The target is an HTH LytTR-type domain-containing protein from Lactiplantibacillus pentosus. Its site is a helical surface, with nonpolar side chains among basic ones, bordered by loops.

Target sequence: MKNSVDGGKSMKFDVCICSEDFASGECFCQKFNGGPELSLVKRVCHLSSLKRVARYLTQKPNYQVYFVVFAHWDTYALKVCRLIRAVDKFAVISLVTTQPVNAMAIIQSRVYPLNTYSIGDSDLNRRIVTDLKASLRLPMIGSSQKNGGWFFFENKSISLQLPLLDVNYFQTADEPHKIDVVTNFSKRTVTAKLSEIVVANPSFIRVHRSFVVNVPNIEVMDRSLQMLMMNNGDQIPVARRMMAEVGARIRSFNAGEGGVIGVQ

Starting nanobody (VHH): QVQLQESGGGLVQAGGSLRLSCAASGSTFRFSGMGWYRQAPGKQRELVAHSLGTIYLLYADSVKGRFTISRDNAKNTVYLQMNSLKPEDTAVYYCNAIRISPPRPRTDYWGQGTQVTVSS

Predicted starting complex, target first:
């Protein structure tokens, strides 16, 4: 089954898995879909031949993320990488090996992958997410929305540049004048106030004196418990006086699927 | 102001040959790909052949072995040699060029089309 449909055009990352060995490609697909950190993937395509890769490249309208899964660099993997790079100098290409690889051969090929991973790495999904997050700072990867689906925020102390759909919520930190930024992938403490954050993007709403949430990332609102379940699995309390407004905001977001498309 | 101009279409008897040309003007950059699509009356436009990154030639199964695509990068021109033509090859043939450059993800350019008619 393909990944679930995202909440709008700003989450359009088509991921192409290129593997001549079908079993290895399917194994990687299973790992790739198994973590909440990769929830931003719109669609996964498994391309098992050079011809299929070529046909895909004639049809692709946007930037793409490619994973090339291989045991041996010298034939299929190299040819696919060269084809992708010849068509799209800006493609994000990641290499996933099932066997030890000669790193110097990869470097000398001038394919310029984002990174090379072992399929057996227990930390694989987190490392992939970290590397993709770094590459998504570039304006050439993203959605058709203004700012490419990025959240930008700056004050005297910090500058934040994050994919908006990764942002789950913000909370006050134990230290004065600091907040935690909680995404699908990380929690970081920065010098800022929730009052500055809540006005930085129309999708943010302050639900409690200690919490600002990103409405598209609310999975469940439990009215009896006065809690939100965020897409990253965290539970966030809602102040009693805010329950009606939060509920209305969720309904407005859900009713206006077009509000996710082309408004932001 | 990129413009693609096709030429070489026309009427030909089954079994005959035609050579289509498509020249790009208004740009000095090299395209990521150039190729040909076709559309018969009442049908959707379909891929015929494409030259990707000058290193890979892609053909539709229906034309493989009969059609040959080639490029002249110095002239920003793509050619389609069509041999052993069949009546089912009758369609309007459109030139396509692909550019991928930041900050835009991809731009497709299309020609006006040239009619190819294969009589029985």
């Amino acid at each position: 089954m393909k990944n679930s449909v995202d909440g709008g055009k700003s989450m359009k990352f088509d991921v192409c898995i290129c593997s001549e060995d079908f079993a290895s490609g399917e194994c990687f697909c299973q790992k790739f879909n198994g973590g909440p950190e990769l929830s931003l993937v719109k669609r996964v395509c498994h391309l098992s031949s050079l011809k299929r890769v070529a046909r895909y490249l004639t049809q692709k309208p946007n930037y793409q993320v490619y994973f090339v899964v291989f045991a041996h660099w010298d034939t299929y993997a190299l040819k696919v990488c060269r084809l992708i790079r010849a068509v799209d100098k800006f493609a994000v290409i990641s290499l996933v090996t099932t066997q030890p690889v000669n790193a110097m051969a990869i470097i000398q090929s001038r394919v310029y992958p984002l990174n090379t991973y072992s399929i057996g790495d227990s930390d694989l999904n987190r490392r992939i997410v970290t590397d993709l997050k770094a590459s998504l700072r570039l304006p050439m990867i993203g959605s058709s929305q203004k700012n490419g689906g990025w959240f930008f925020f700056e004050n005297k102390s910090i500058s934040l540049q994050l994919p908006l759909l990764d942002v789950n919520y913000f909370q006050t930190a134990d230290e004065p004048h600091k907040i935690d930024v909680v995404t699908n992938f990380s929690k970081r403490t920065v010098t800022a106030k929730l009052s500055e954050i809540v006005v930085a993007n129309p999708s943010f709403i302050r639900v409690h004196r200690s919490f600002v949430v990103n409405v598209p990332n609310i999975e469940v609102m439990d009215r009896s418990l006065q809690m939100l379940m965020m897409n990253n699995g965290d539970q966030i309390p809602v102040a009693r006086r805010m329950m009606a407004e939060v509920g209305a905001r969720i309904r407005s977001f859900n009713a206006g699927e077009g509000g996710v498309i082309g408004v932001q | 102001q990129v413009q693609l101009q096709e030429s070489g279409g026309g009427l030909v008897q089954a079994g005959g040959s035609l050579r289509l040309s498509c020249a790009a003007s208004g740009s000095t950059f090299r395209f990521s790909g150039m190729g040909w699509y076709r559309q018969a009356p009442g049908k959707q436009r379909e891929l015929v052949a494409h030259s990707l990154g000058t290193i890979y030639l892609l053909y539709a199964d229906s034309v493989k072995g009969r059609f040959t695509i080639s490029r002249d990068n110095a002239k920003n021109t793509v050619y389609l040699q069509m041999n052993s033509l069949k009546p089912e090859d009758t369609a309007v043939y459109y030139c396509n060029a692909i550019r991928i450059s930041p900050p835009r993800p991809r731009t497709d350019y299309w020609g006006q089309g040239t009619q190819v008619t294969v009589s029985s």

Every structure here is predicted, and every binding outcome is computed from those models rather than measured. Numbering is sequential along each chain, with no antibody scheme.

The starting nanobody is our current lead. Its CDR2 residues L52, I55, Y56 and L58 cover the helices around target A54, L83 and V87, while CDR3 reaches the loops.

The first design pairs S32N in CDR1 with P103Y in CDR3 and is predicted to be neutral, so the lead stays. Although the pose shifts, asparagine preserves serine's packing and hydrogen bond to the backbone of target V87. Position 103 merely trades a glancing contact with target Y63 for one with F152.

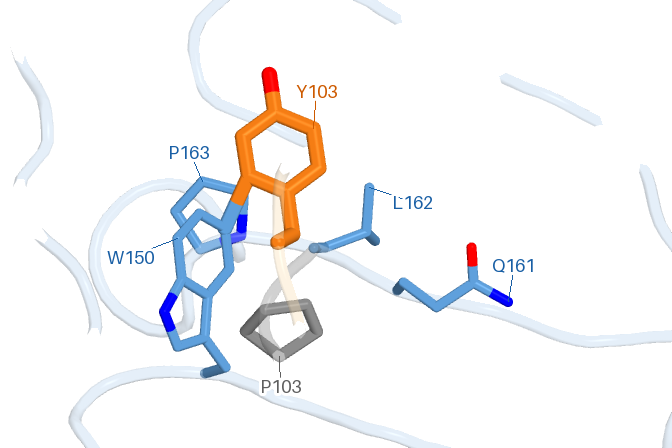
P103Y, with the old side chain gray, the new one orange, and target W150, Q161, L162 and P163 blue. In every panel, a dashed line is a polar contact in that particular model; the description keeps to bonds found in a majority of the models.

Combining S32R with CDR3's R104M is predicted to be deleterious. R32 loses the bond to target V87 and sits near the similarly charged K89, a plausible penalty. M104 gains a backbone hydrogen bond to target Y63, apparently too little to compensate.

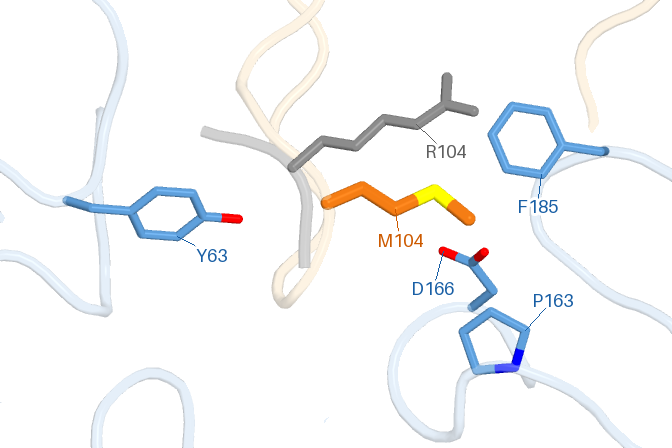
R104M beside target Y63, P163, D166 and F185.

Two CDR2 replacements, L52F and G53L, are predicted to be strongly deleterious. In the lead, L52 rests against target A54, T58 and V87, and G53 grazes A86 and V87. The variant cannot be placed reliably, so crowding by the larger side chains is only an inference.

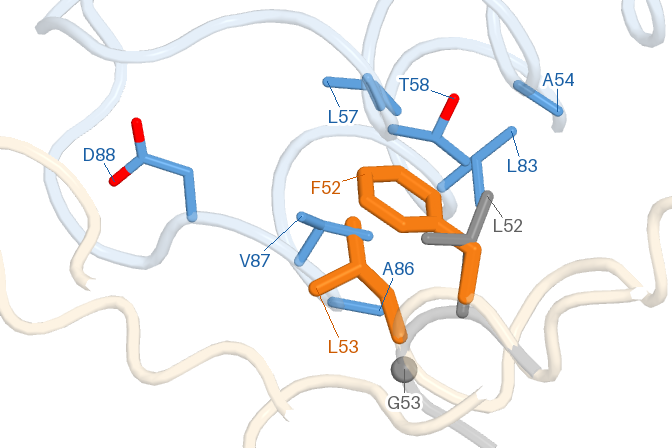
L52F and G53L overlaid on the lead's pose, near target A54, T58, A86 and V87.

For G53M with R104L, the prediction is strongly deleterious, and no dependable pose emerges. Both original residues touch the target only lightly. Glycine has now given way to bulk twice, suggesting little room near target A86 and V87, though neither design isolates that replacement.

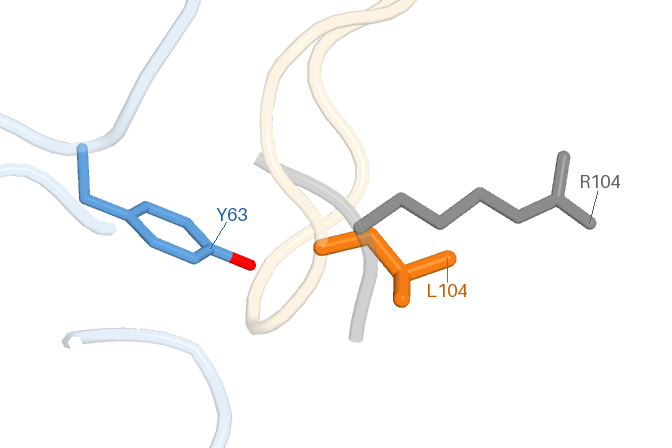
R104L overlaid on the lead's pose, beside target Y63.

Next come I100V and P105L in CDR3, which are predicted to be beneficial and give a new current lead. The smaller V100 keeps target D88 but releases V87, while position 105 loses its faint touch on target N62. These contacts do not explain the gain; the accompanying shift in pose may contribute.

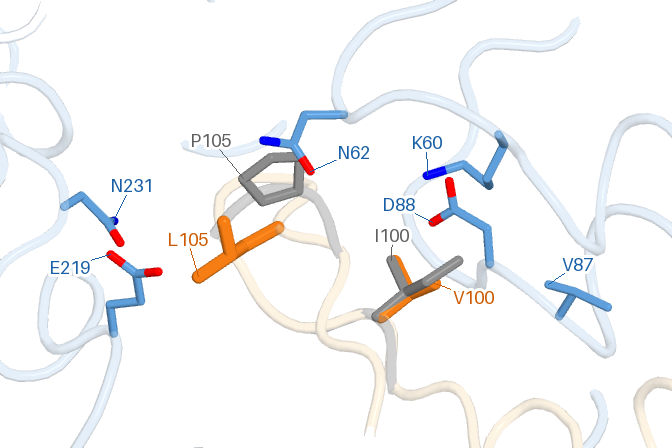
I100V and P105L with target K60, N62, V87, D88, E219 and N231.

The CDR3 pair I98Q and R106N is predicted to be deleterious and is dropped. R106 hydrogen-bonds to the backbone of target L57 and T58. The shorter N106 stays against target K60 but loses both bonds. New ones, from Q98 to target L57 and from the N106 backbone to N62, seem a poor substitute for arginine's reach.

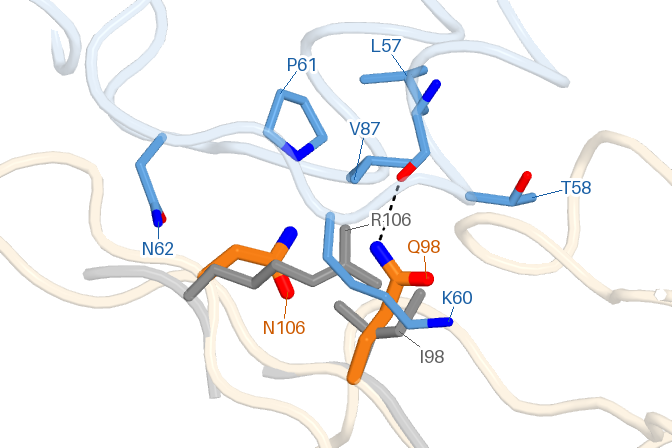
R106N and I98Q near target L57, T58, K60 and N62.

T28S in CDR1 with S101P in CDR3 is also predicted to be deleterious. The pose moves: position 28, previously free, brushes target E154, and position 101 exchanges a light touch on F90 for packing against F152. Nothing here clearly accounts for the setback.

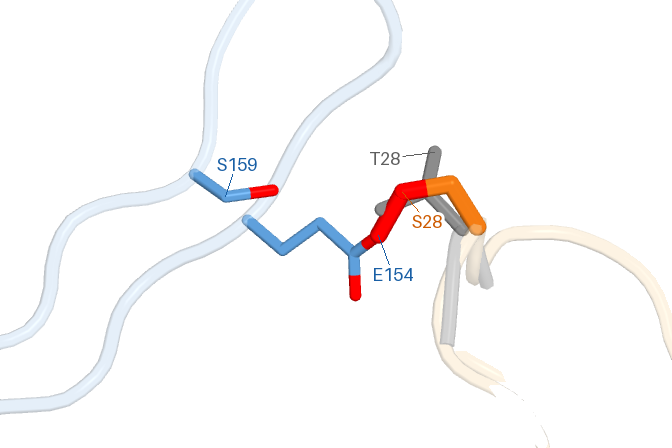
T28S with target E154 and S159.

In CDR2, Y56T plus L58Y is predicted to be strongly deleterious, leaving the pose uncertain. The lead's Y56 spans target L50, A54 and L83, and L58 lies along K51, A54 and R55. Threonine may underfill the first patch, or tyrosine may overcrowd the second.

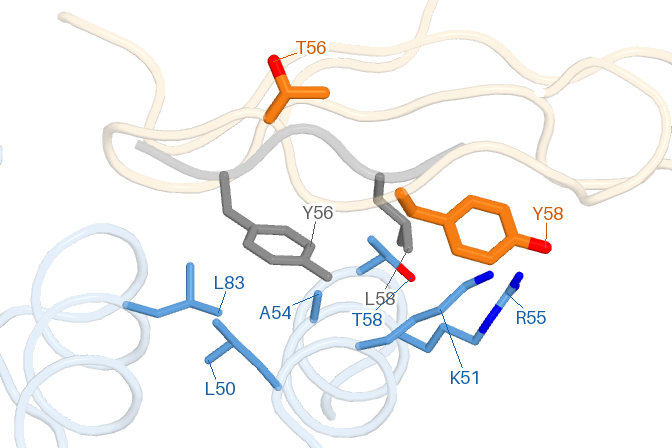
L58Y and Y56T overlaid on the lead's pose, with target L50, K51, A54, R55 and L83.

A design carrying I55L and R104L is predicted to be strongly deleterious and yields no trustworthy pose. I55 normally contacts target R82, L83 and A86. In the current lead, R104 lies against target Y63 and V92 and hydrogen-bonds to the S135 backbone. A leucine side chain cannot make that bond, but altered branching at 55 could also matter.

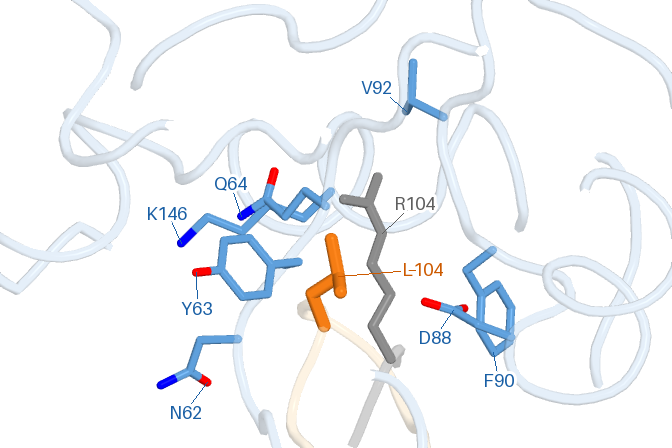
R104L among target Y63, D88, F90 and V92.

P102G and T107V, both in CDR3, are predicted to be beneficial, and both enter the lead. Position 102 largely gives up target F90, and neighbouring P103 takes over that ring as the pose shifts. Glycine's flexibility may allow the handover. Position 107 makes no lasting contact before or after, but an indirect contribution remains possible.

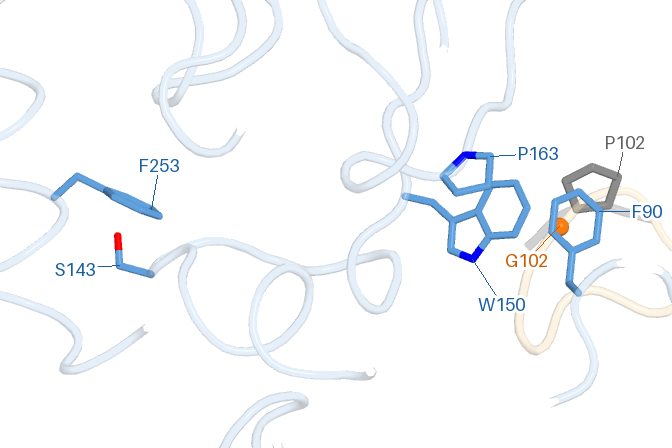
P102G near target F90, W150 and P163.

Adding T54D in CDR2 together with S101P is predicted to be beneficial, making this the current lead. Neither residue at 54 holds a target contact, while position 101 moves from skimming target F90 to resting on N231. S101P appeared earlier in a deleterious pair; the altered loop or the different partner replacement could explain the contrast.

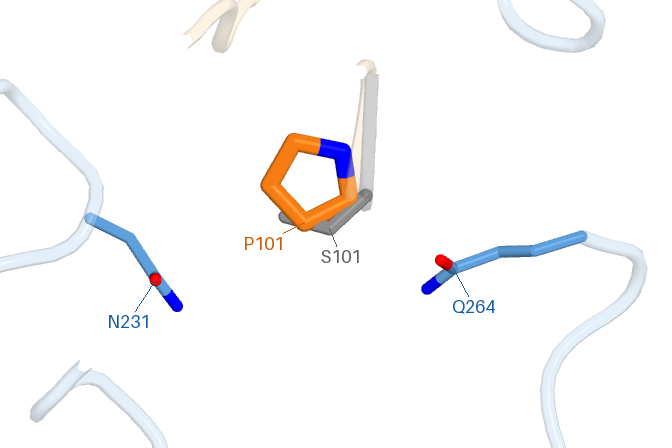
S101P with target N231 and Q264.

With S32G and G102A, the predicted effect is neutral, and the lead is unchanged. Glycine forfeits the hydrogen bond to target V87. Meanwhile A102 meets target W150 and binder L52 gains L83, nonpolar contacts that may offset the loss.

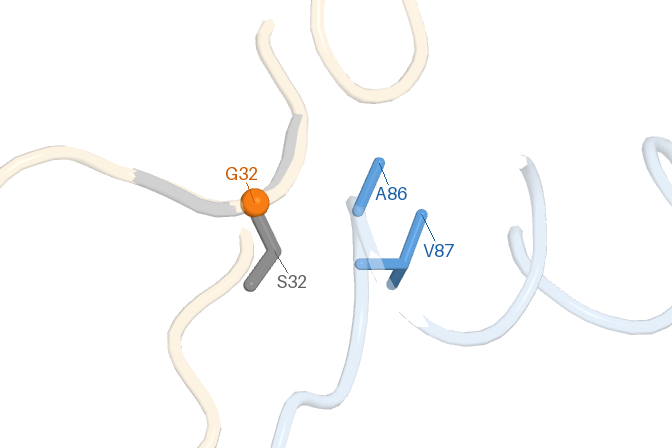
S32G beside target A86 and V87.

L52D with G102S is predicted to be strongly deleterious, with no reliable placement. Aspartate would put a charge where leucine meets target A54, T58 and V87, and burying an unpaired charge is costly. That seems the likelier cause, although serine could also restrict CDR3.

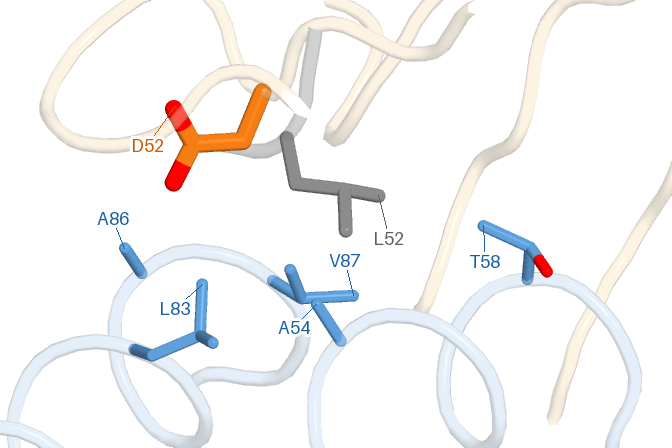
L52D overlaid on the lead's pose, near target A54, T58, L83 and V87.

The replacements S32T and V107I are predicted to be neutral and are not kept. Threonine retains serine's hydroxyl and its bond to target V87. Position 107 goes from grazing target N231 to lying against N232, without evident benefit.

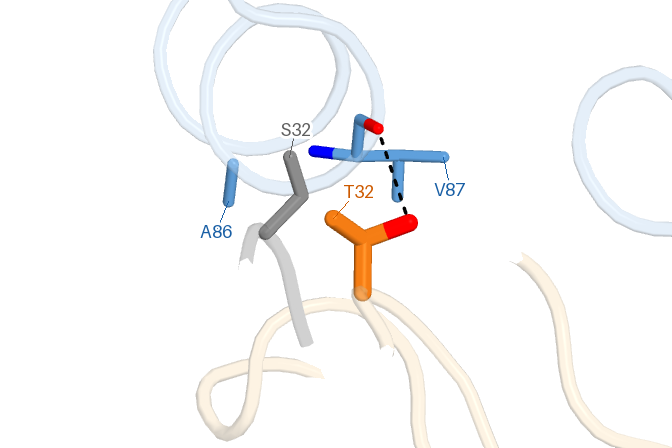
S32T beside target A86 and V87.

The best design overall carries T54D, I100V, S101P, P102G, P105L and T107V. Its interface is confidently modelled and predicted to be far better than the starting one.

Final sequence: QVQLQESGGGLVQAGGSLRLSCAASGSTFRFSGMGWYRQAPGKQRELVAHSLGDIYLLYADSVKGRFTISRDNAKNTVYLQMNSLKPEDTAVYYCNAIRVPGPRLRVDYWGQGTQVTVSS

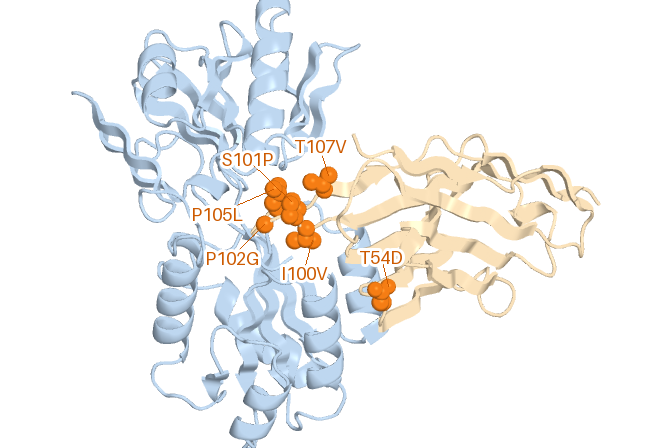
The final complex, with the target pale blue, the binder pale orange and the replaced side chains as orange spheres.

What does this target want? On its helices, the predictions favor the original CDR2 packing: aliphatic L52, I55 and L58, aromatic Y56, and a small G53. Around these, binder H50 meets target T58, and framework D61 forms a salt bridge with K51. Position 32 accepts serine, asparagine, threonine or glycine in the combinations tried.

In CDR3, they favor two long, positive side chains: R106 for the backbone of target L57 and T58, and R104, which ends up against Y63 and F185 and paired with D166. Nonpolar residues fill out the loop around a flexible G102, with V100 on target D88, P103 on F90 and M140, and P101 and L105 on N231.

The predictions argue against extra bulk at 52 and 53, charge at 52, arginine at 32, reshaping the other CDR2 packing residues, and removing R104 or R106. Because every design changes two positions, each single-residue preference remains an inference.